Changing a nanobody against an IclR-ED domain-containing protein

The target is an IclR-ED domain-containing protein from Nocardioidaceae, with the sequence: MHSPVGRRLPAYSTALGRAILAEHPADVREALVPDAIDPITTHTVTERDAVLAIIDKAADLGYAAESDESCIGVRCFGVALPFARPAIDGLSVAVPMSRLDGAREDFIIETLLSVKARLSMEFAHSVR

The starting nanobody, numbered sequentially rather than by an antibody scheme, is: QVQLVETGGGLVQPGGSLRLSCTASGFNFSSAVMTWYRQAPGKQRELVAVISSLIGEINYTDSVRGRFTISRDNTKNMVYLQMNSLKPEDTAVYYCNVFSGSSWGQGTQVTVSS

Predicted structure:
Amino acid sequence: MHSPVGRRLPAYSTALGRAILAEHPADVREALVPDAIDPITTHTVTERDAVLAIIDKAADLGYAAESDESCIGVRCFGVALPFARPAIDGLSVAVPMSRLDGAREDFIIETLLSVKARLSMEFAHSVR
Amino acid sequence: QVQLVETGGGLVQPGGSLRLSCTASGFNFSSAVMTWYRQAPGKQRELVAVISSLIGEINYTDSVRGRFTISRDNTKNMVYLQMNSLKPEDTAVYYCNVFSGSSWGQGTQVTVSS
Repeated sequence: MHSPVGRRLPAYSTALGRAILAEHPADVREALVPDAIDPITTHTVTERDAVLAIIDKAADLGYAAESDESCIGVRCFGVALPFARPAIDGLSVAVPMSRLDGAREDFIIETLLSVKARLSMEFAHSVR
Repeated sequence: QVQLVETGGGLVQPGGSLRLSCTASGFNFSSAVMTWYRQAPGKQRELVAVISSLIGEINYTDSVRGRFTISRDNTKNMVYLQMNSLKPEDTAVYYCNVFSGSSWGQGTQVTVSS
């Protein structure tokens, strides 16, 4: 599945990219997040340490989420897929925030994590 | 904070059965993807079984499919692993967790030996 935009965006500023980066060692993440971050929207997080903290949280949760940072009015969710180590592929969902509530968000997140878990069992390289 | 307490392990002969239990707290259990892992001596921890809540998916690694059954009770925040037809290669410390979680309990030892 293609990203909803179909264009090149910095990995560190997208839910999908952050989820993939979260599967890499911390020193790799720090090397790939620049000091100067160009905003995509007026809501893009541009403080380097804040972006690194978001990626750290994504590593703990197994998914990443962002609102308004890549597209105003859109909330995105992403997970890394276990086809390679370290991860290079992911799966994302973008939803207009007007169509999103807590129950729908929970369902999306659980679905993404369930897909990741099922594939991780099939490829036997998910847990470190 | 996430807390996981595994119980129900023990020593059993090949072909025997055990039922593992896990009490979980510190997160929204009813919408979590819950897992059982195991770690044999000198090996990496591996996924054994997974169970979702909202979408109703259950899956197993090939080596346990048909012998193990994962289940959950969302009212008690508990996950179970019914282990039948146990084999020596099932010997491991068993852990439950939320999928991709970084906090671990002490686990429960399962030893299958004649």

All structures, and every gain, loss or lack of change in binding, are computed rather than measured.

The first candidate carries Ile55→Leu in CDR2. Ile55 rests against target Phe107 and hydrogen-bonds through its backbone to target Glu110. Applied to this binder, the change is predicted to be highly detrimental to binding, and the starting sequence remains the parent. No reliable bound arrangement emerges. Leucine is as large as isoleucine but branches farther from the backbone, so shape may matter here.

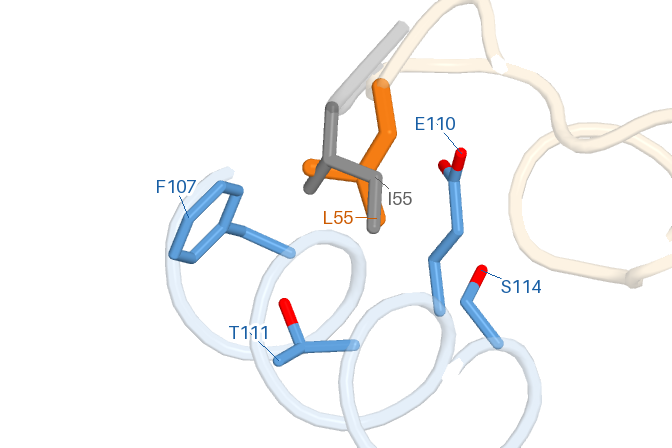
Ile55→Leu beside target Phe107, Glu110, Thr111 and Ser114, with the old side chain gray, the new one orange and target residues blue. These views use one predicted model apiece and draw its polar contacts as dashes; the text goes by what most predictions agree on, which may be fewer bonds.

Ser52→Ile replaces a small CDR2 residue lying against target Glu110. Following this change, predicted binding is sharply reduced, and it is not kept. The nanobody cannot be placed with confidence. A plausible reason is that serine's hydroxyl suits a neighboring carboxylate better than a purely nonpolar side chain does.

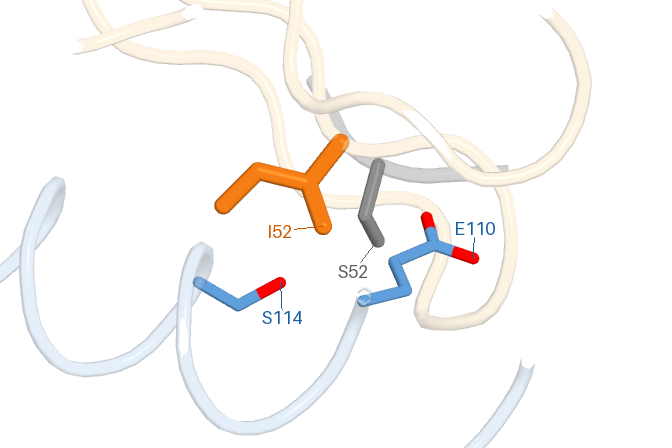
Ser52→Ile with target Glu110 and Ser114.

Here Ser31→Asp + Ser52→Ala is examined. Ser31 in CDR1 only grazes target Asp106 and Glu110, while Ser52 sits against Glu110. Modelled binding is greatly diminished, and the parent sequence stands. Again the bound position is uncertain. Aspartate brings negative charge toward an acidic patch and alanine removes a hydroxyl, so either change could be responsible.

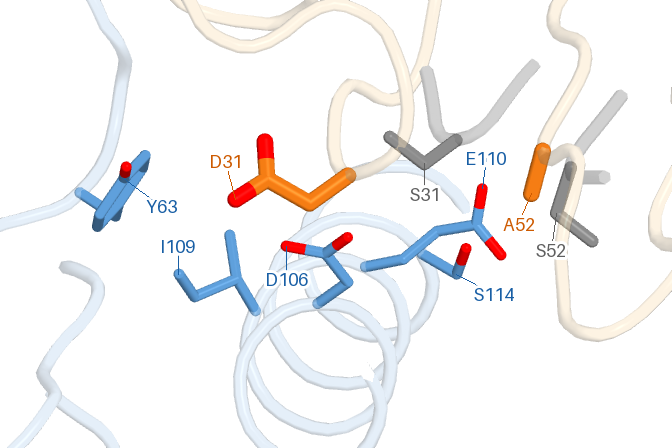
Ser31→Asp + Ser52→Ala near target Tyr63, Asp106, Ile109, Glu110 and Ser114.

Phe99→Ile alters a CDR3 residue that leans on target Lys116 and Ala117. The change is predicted to be beneficial for binding, and this candidate becomes the parent sequence. Ile99 touches target Leu113 and Ala117. Binder Val2, Asn28 and Val33 gain contacts with target Asp60, Asp106 and Ser114, respectively, while binder Ile55 leaves target Phe107. These scattered shifts suggest that removing the ring lets the nanobody settle differently against the target helix.

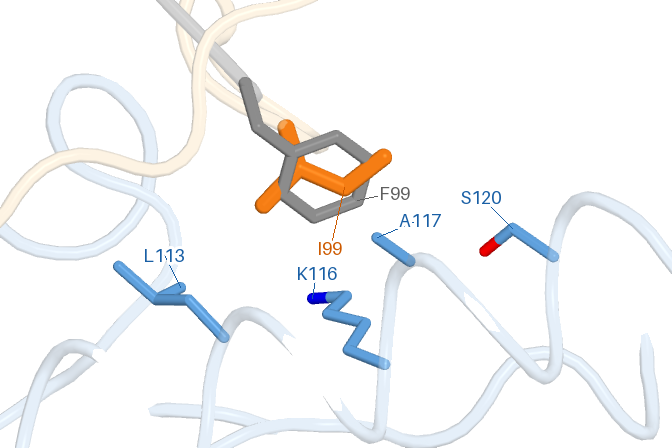
Phe99→Ile with target Leu113, Lys116, Ala117 and Ser120.

The next candidate has Ser53→Met, at a CDR2 position whose backbone hydrogen-bonds to target Glu110. Following the change, predicted binding is essentially unaltered, and the parent sequence is retained. Met53 makes the same bond, though binder Thr61 loses touch with target Met121. Because the bond comes from the main chain, the side chain probably matters little.

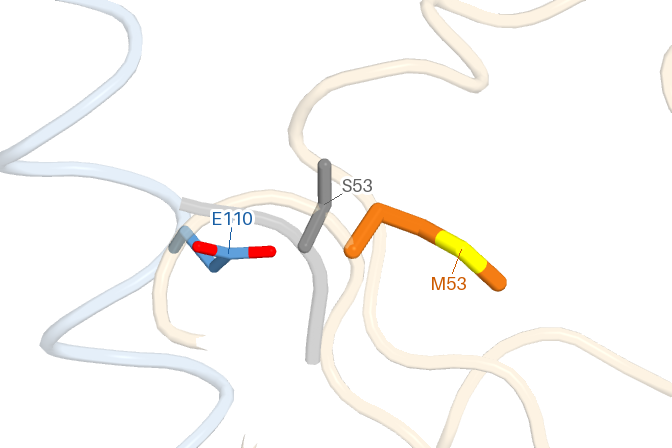
Ser53→Met with target Glu110.

Here Ser100→Arg in CDR3 is examined. Ser100 lies against target Lys116 and forms a hydrogen bond with it. Computed binding is severely diminished, so serine stays. No dependable complex is obtained, but placing a positive charge beside the lysine is a likely source of repulsion.

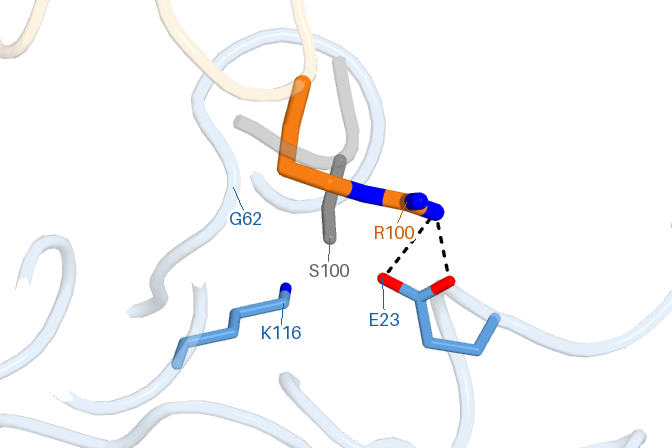
Ser100→Arg near target Glu23, Gly62 and Lys116.

Ser103→Arg, also in CDR3, replaces a serine hydrogen-bonded to target Asp60. Applied to this binder, it is predicted to be neutral and is not carried forward. Arg103 lies along Asp60 and forms a salt bridge with it, while binder Thr61 loses its contact with target Met121. Trading one polar interaction for another may gain little, since charged groups must shed water to pair.

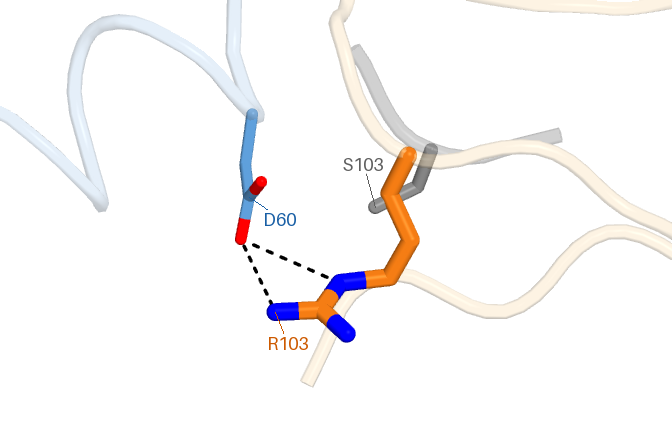
Ser103→Arg with target Asp60.

Asn59→Leu changes a CDR2 residue that only brushes target Met121. Following it, predicted binding is enhanced, and this becomes the new parent sequence, with Ile99 retained. Leu59 rests on target Arg118, although binder Val50 and Thr61 lose contact with Met121. Arginine has a hydrocarbon stem beneath its charged tip, which may offer leucine a useful nonpolar surface.

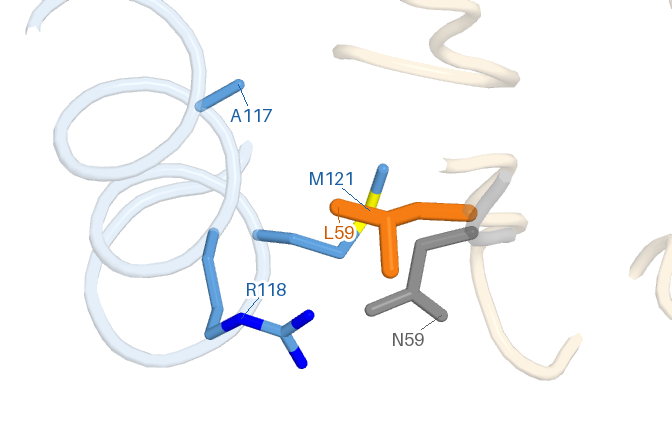
Asn59→Leu with target Ala117, Arg118 and Met121.

Here Val33→Tyr + Ser53→Ala is examined. Val33 in CDR1 touches target Leu113 and Ser114, and the backbone of Ser53 bonds to target Glu110. Modelled binding is diminished, and neither change is kept. Ala53 preserves its bond. Tyr33 hydrogen-bonds to the Glu110 backbone and spreads across target Glu110, Leu113, Ser114 and Ala117. Some contacts form elsewhere, but binder Asn28 and Ser31 both let go of target Asp106. As position 53 tolerates methionine, the bulky tyrosine is the likelier cause, though it is not tested alone. A broader contact need not mean a better fit.

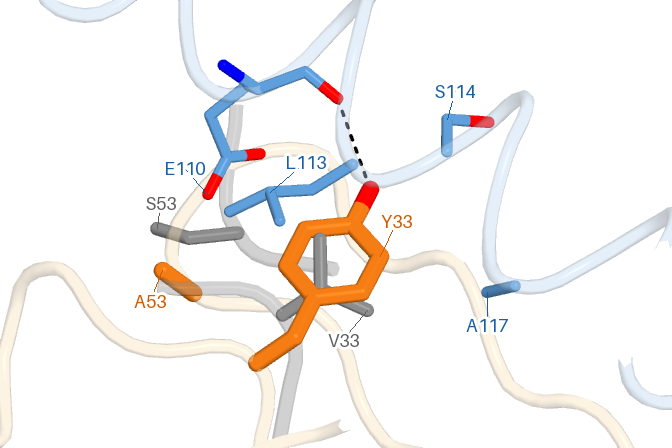
Val33→Tyr + Ser53→Ala with target Glu110, Leu113, Ser114 and Ala117.

Phe27→Ile + Gly101→Tyr pairs changes in CDR1 and CDR3. Phe27 rests on target Leu61, and Gly101 is in only faint contact with target Ala59, Asp60 and Arg128. The pair is predicted to be strongly detrimental and is set aside. Ile27 has no persistent partner, and Tyr101 lies against Asp60. Despite some new contacts elsewhere, binder Val2, Asn28 and Val33 lose target Asp60, Asp106 and Leu113, respectively. Replacing flexible glycine with a large ring may distort the loop, but this candidate cannot separate the two changes.

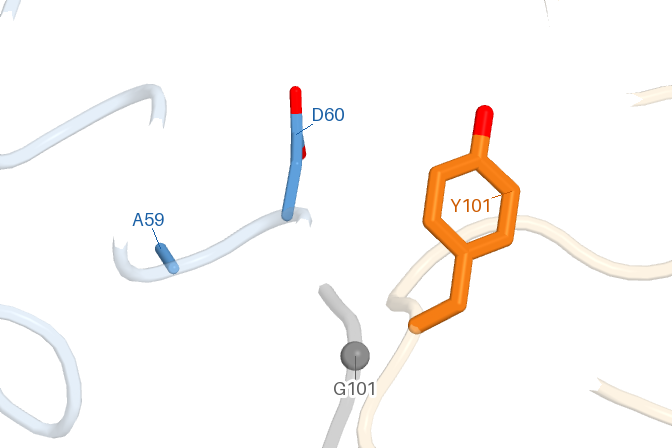
Gly101→Tyr with target Ala59 and Asp60.

Phe27→Ile is next made alone, again replacing the ring that touches target Leu61. Following this change, predicted binding is about the same, and the parent sequence keeps Phe27. Ile27 holds the Leu61 contact, so a smaller hydrophobic residue appears sufficient. The preceding loss therefore points to Gly101→Tyr, by itself or in combination.

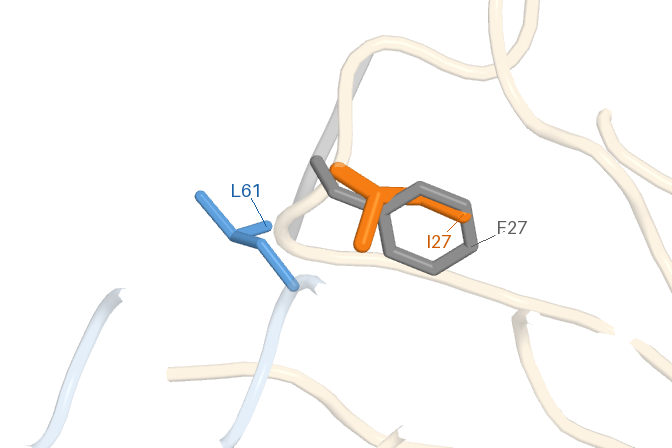
Phe27→Ile with target Leu61.

Here Ile99→Gln + Ser100→Phe is examined. Ile99 touches target Leu113 and Ala117, and Ser100 hydrogen-bonds to target Lys116. Computed binding is enhanced, and both changes join Leu59 in a new parent sequence. Gln99 stays against Leu113 while its amide reaches the backbone of target Leu61. Phe100 covers Lys116 and Ala117, presumably using the lysine's hydrocarbon stem. Binder Ser52 and Glu57 gain hydrogen bonds to target Glu110 and Ser114, respectively, while binder Asn28, Val98 and Ser102 each lose an interaction. The new residues seem to divide polar and nonpolar roles well, but neither can be credited alone.

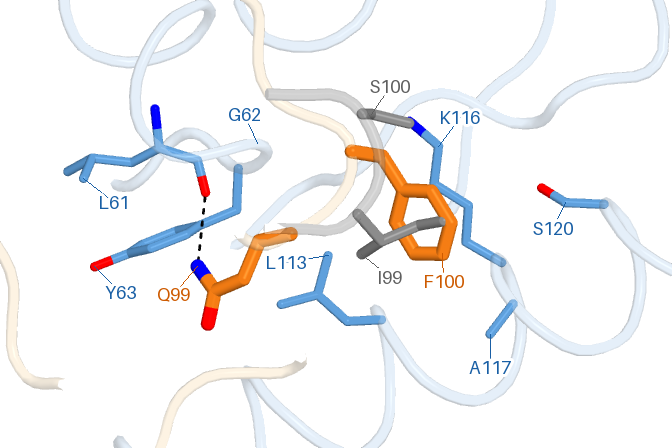
Ile99→Gln + Ser100→Phe with target Leu61, Gly62, Tyr63, Leu113, Lys116, Ala117 and Ser120.

Gln99→Phe restores the starting residue in place of the glutamine that bonds to the backbone of target Leu61 and touches target Leu113. Applied to this binder, it is predicted to be very detrimental, so Gln99 stays. No trustworthy binding arrangement is found. Phenylalanine cannot make the side-chain hydrogen bond, and it may compete with binder Phe100 for the surface it originally occupied.

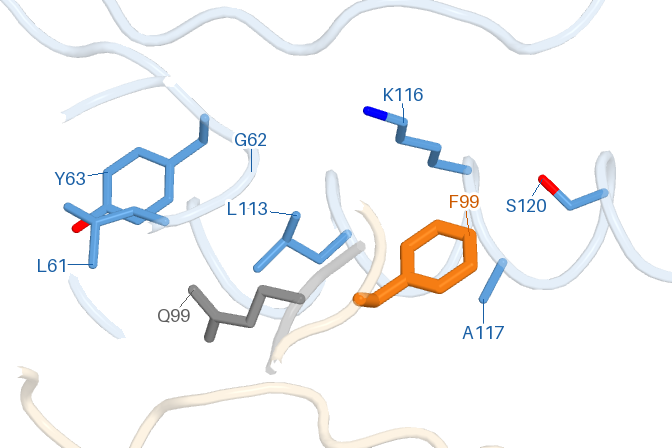
Gln99→Phe near target Leu61, Gly62, Tyr63, Leu113, Lys116, Ala117 and Ser120.

Ser102→Gln replaces a CDR3 serine that touches target Ala59 and hydrogen-bonds to its backbone through both main chain and side chain. Following the change, predicted binding is much the same, and it is not adopted. Gln102 loses the side-chain bond but keeps the contact and the bond between backbones, which are probably the more important features.

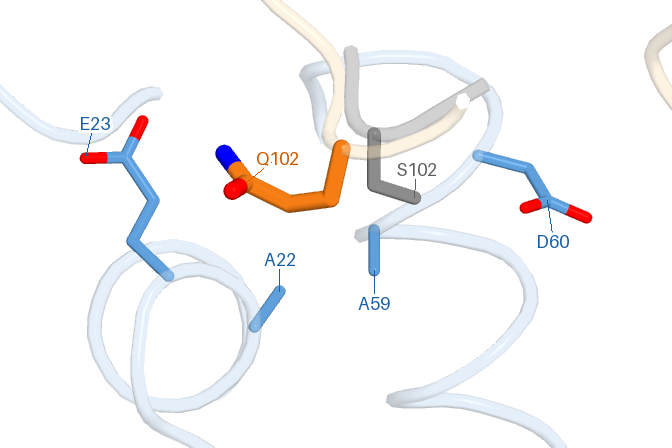
Ser102→Gln with target Ala22, Glu23, Ala59 and Asp60.

Here Ser52→Leu + Gln99→Val is examined. Ser52 hydrogen-bonds to target Glu110, while Gln99 bonds to the backbone of target Leu61 and touches target Leu113. Modelled binding is greatly diminished, and the parent sequence is unchanged. Leu52 lies against target Glu110 and Ser114, and Val99 keeps only Leu113. Binder Val2, Leu47 and Val50 also lose contacts. Both side-chain hydrogen bonds are gone, and either loss could contribute, although the result agrees with earlier losses when Ser52 is replaced.

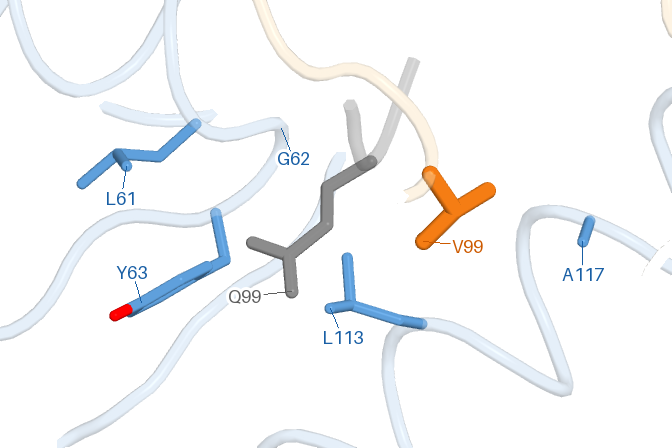
Gln99→Val with target Leu61, Gly62, Tyr63, Leu113 and Ala117.

Ile55→Leu + Gln99→Val changes the same glutamine along with Ile55, which now touches target Glu110 and Thr111 and bonds to Glu110 through its backbone. The pair is predicted to be highly detrimental and is not kept. Leu55 retains the backbone bond but trades Thr111 for target Phe107, and Val99 again lacks the bond to target Leu61. Binder Phe100 and Ser102 gain interactions, but Ser52 loses its bond to Glu110, and Val2 and Leu47 lose contacts. Ile55→Leu fares badly alone in the starting sequence, so the loss cannot be assigned to valine.

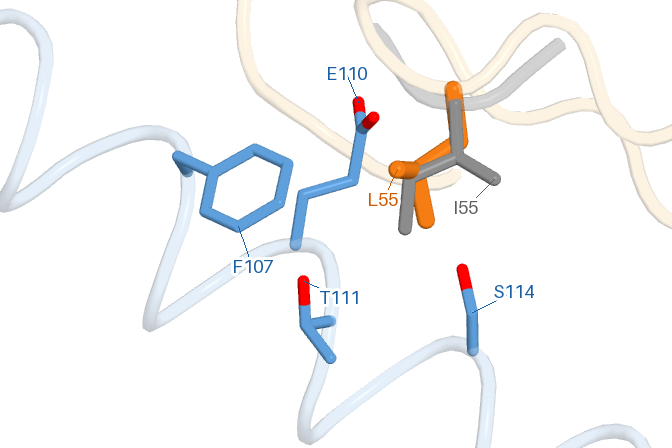
Ile55→Leu with target Phe107, Glu110, Thr111 and Ser114.

The best design carries Asn59→Leu + Phe99→Gln + Ser100→Phe. It is predicted to bind far better than the starting nanobody, with a confidently modelled interface. Its sequence is: QVQLVETGGGLVQPGGSLRLSCTASGFNFSSAVMTWYRQAPGKQRELVAVISSLIGEILYTDSVRGRFTISRDNTKNMVYLQMNSLKPEDTAVYYCNVQFGSSWGQGTQVTVSS

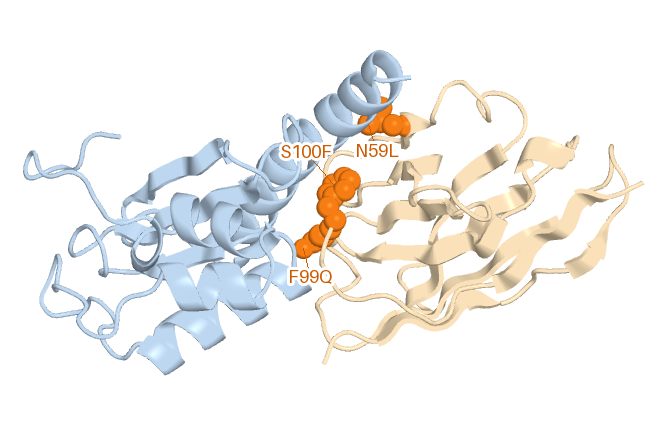
The final complex, with the target pale blue, the binder pale orange and side chains that differ from the start shown as orange spheres.

The predictions favor a binder that follows the target helix from Asp106 to His125 while holding the patch at Ala59 to Leu61. Target Glu110 is a central anchor, bonded by the side chain of binder Ser52 and the backbone of binder residues 53 to 55. Serine is preferred at 52 and isoleucine at 55, while 53 is more forgiving. Farther along, compact Val33 appears to suit target Leu113, and hydrophobic Leu59 and Phe100 cover target Ala117 and the flanking Arg118 and Lys116. Binder Leu47, Val50, Glu57 and Asp62 add contacts, though their alternatives are untested.

In CDR3, the predictions favor glutamine at 99, reaching the backbone of target Leu61, paired with phenylalanine at 100. Glycine is the safer choice at 101, while polar replacements at 102 and 103 make little difference, as does isoleucine at 27 in CDR1. They argue against nonpolar residues at 52, leucine at 55, phenylalanine at 99 and arginine at 100 beside target Lys116. Less certainly, because these come only in pairs, they also discourage aspartate at 31, valine at 99 and tyrosine at 33 or 101.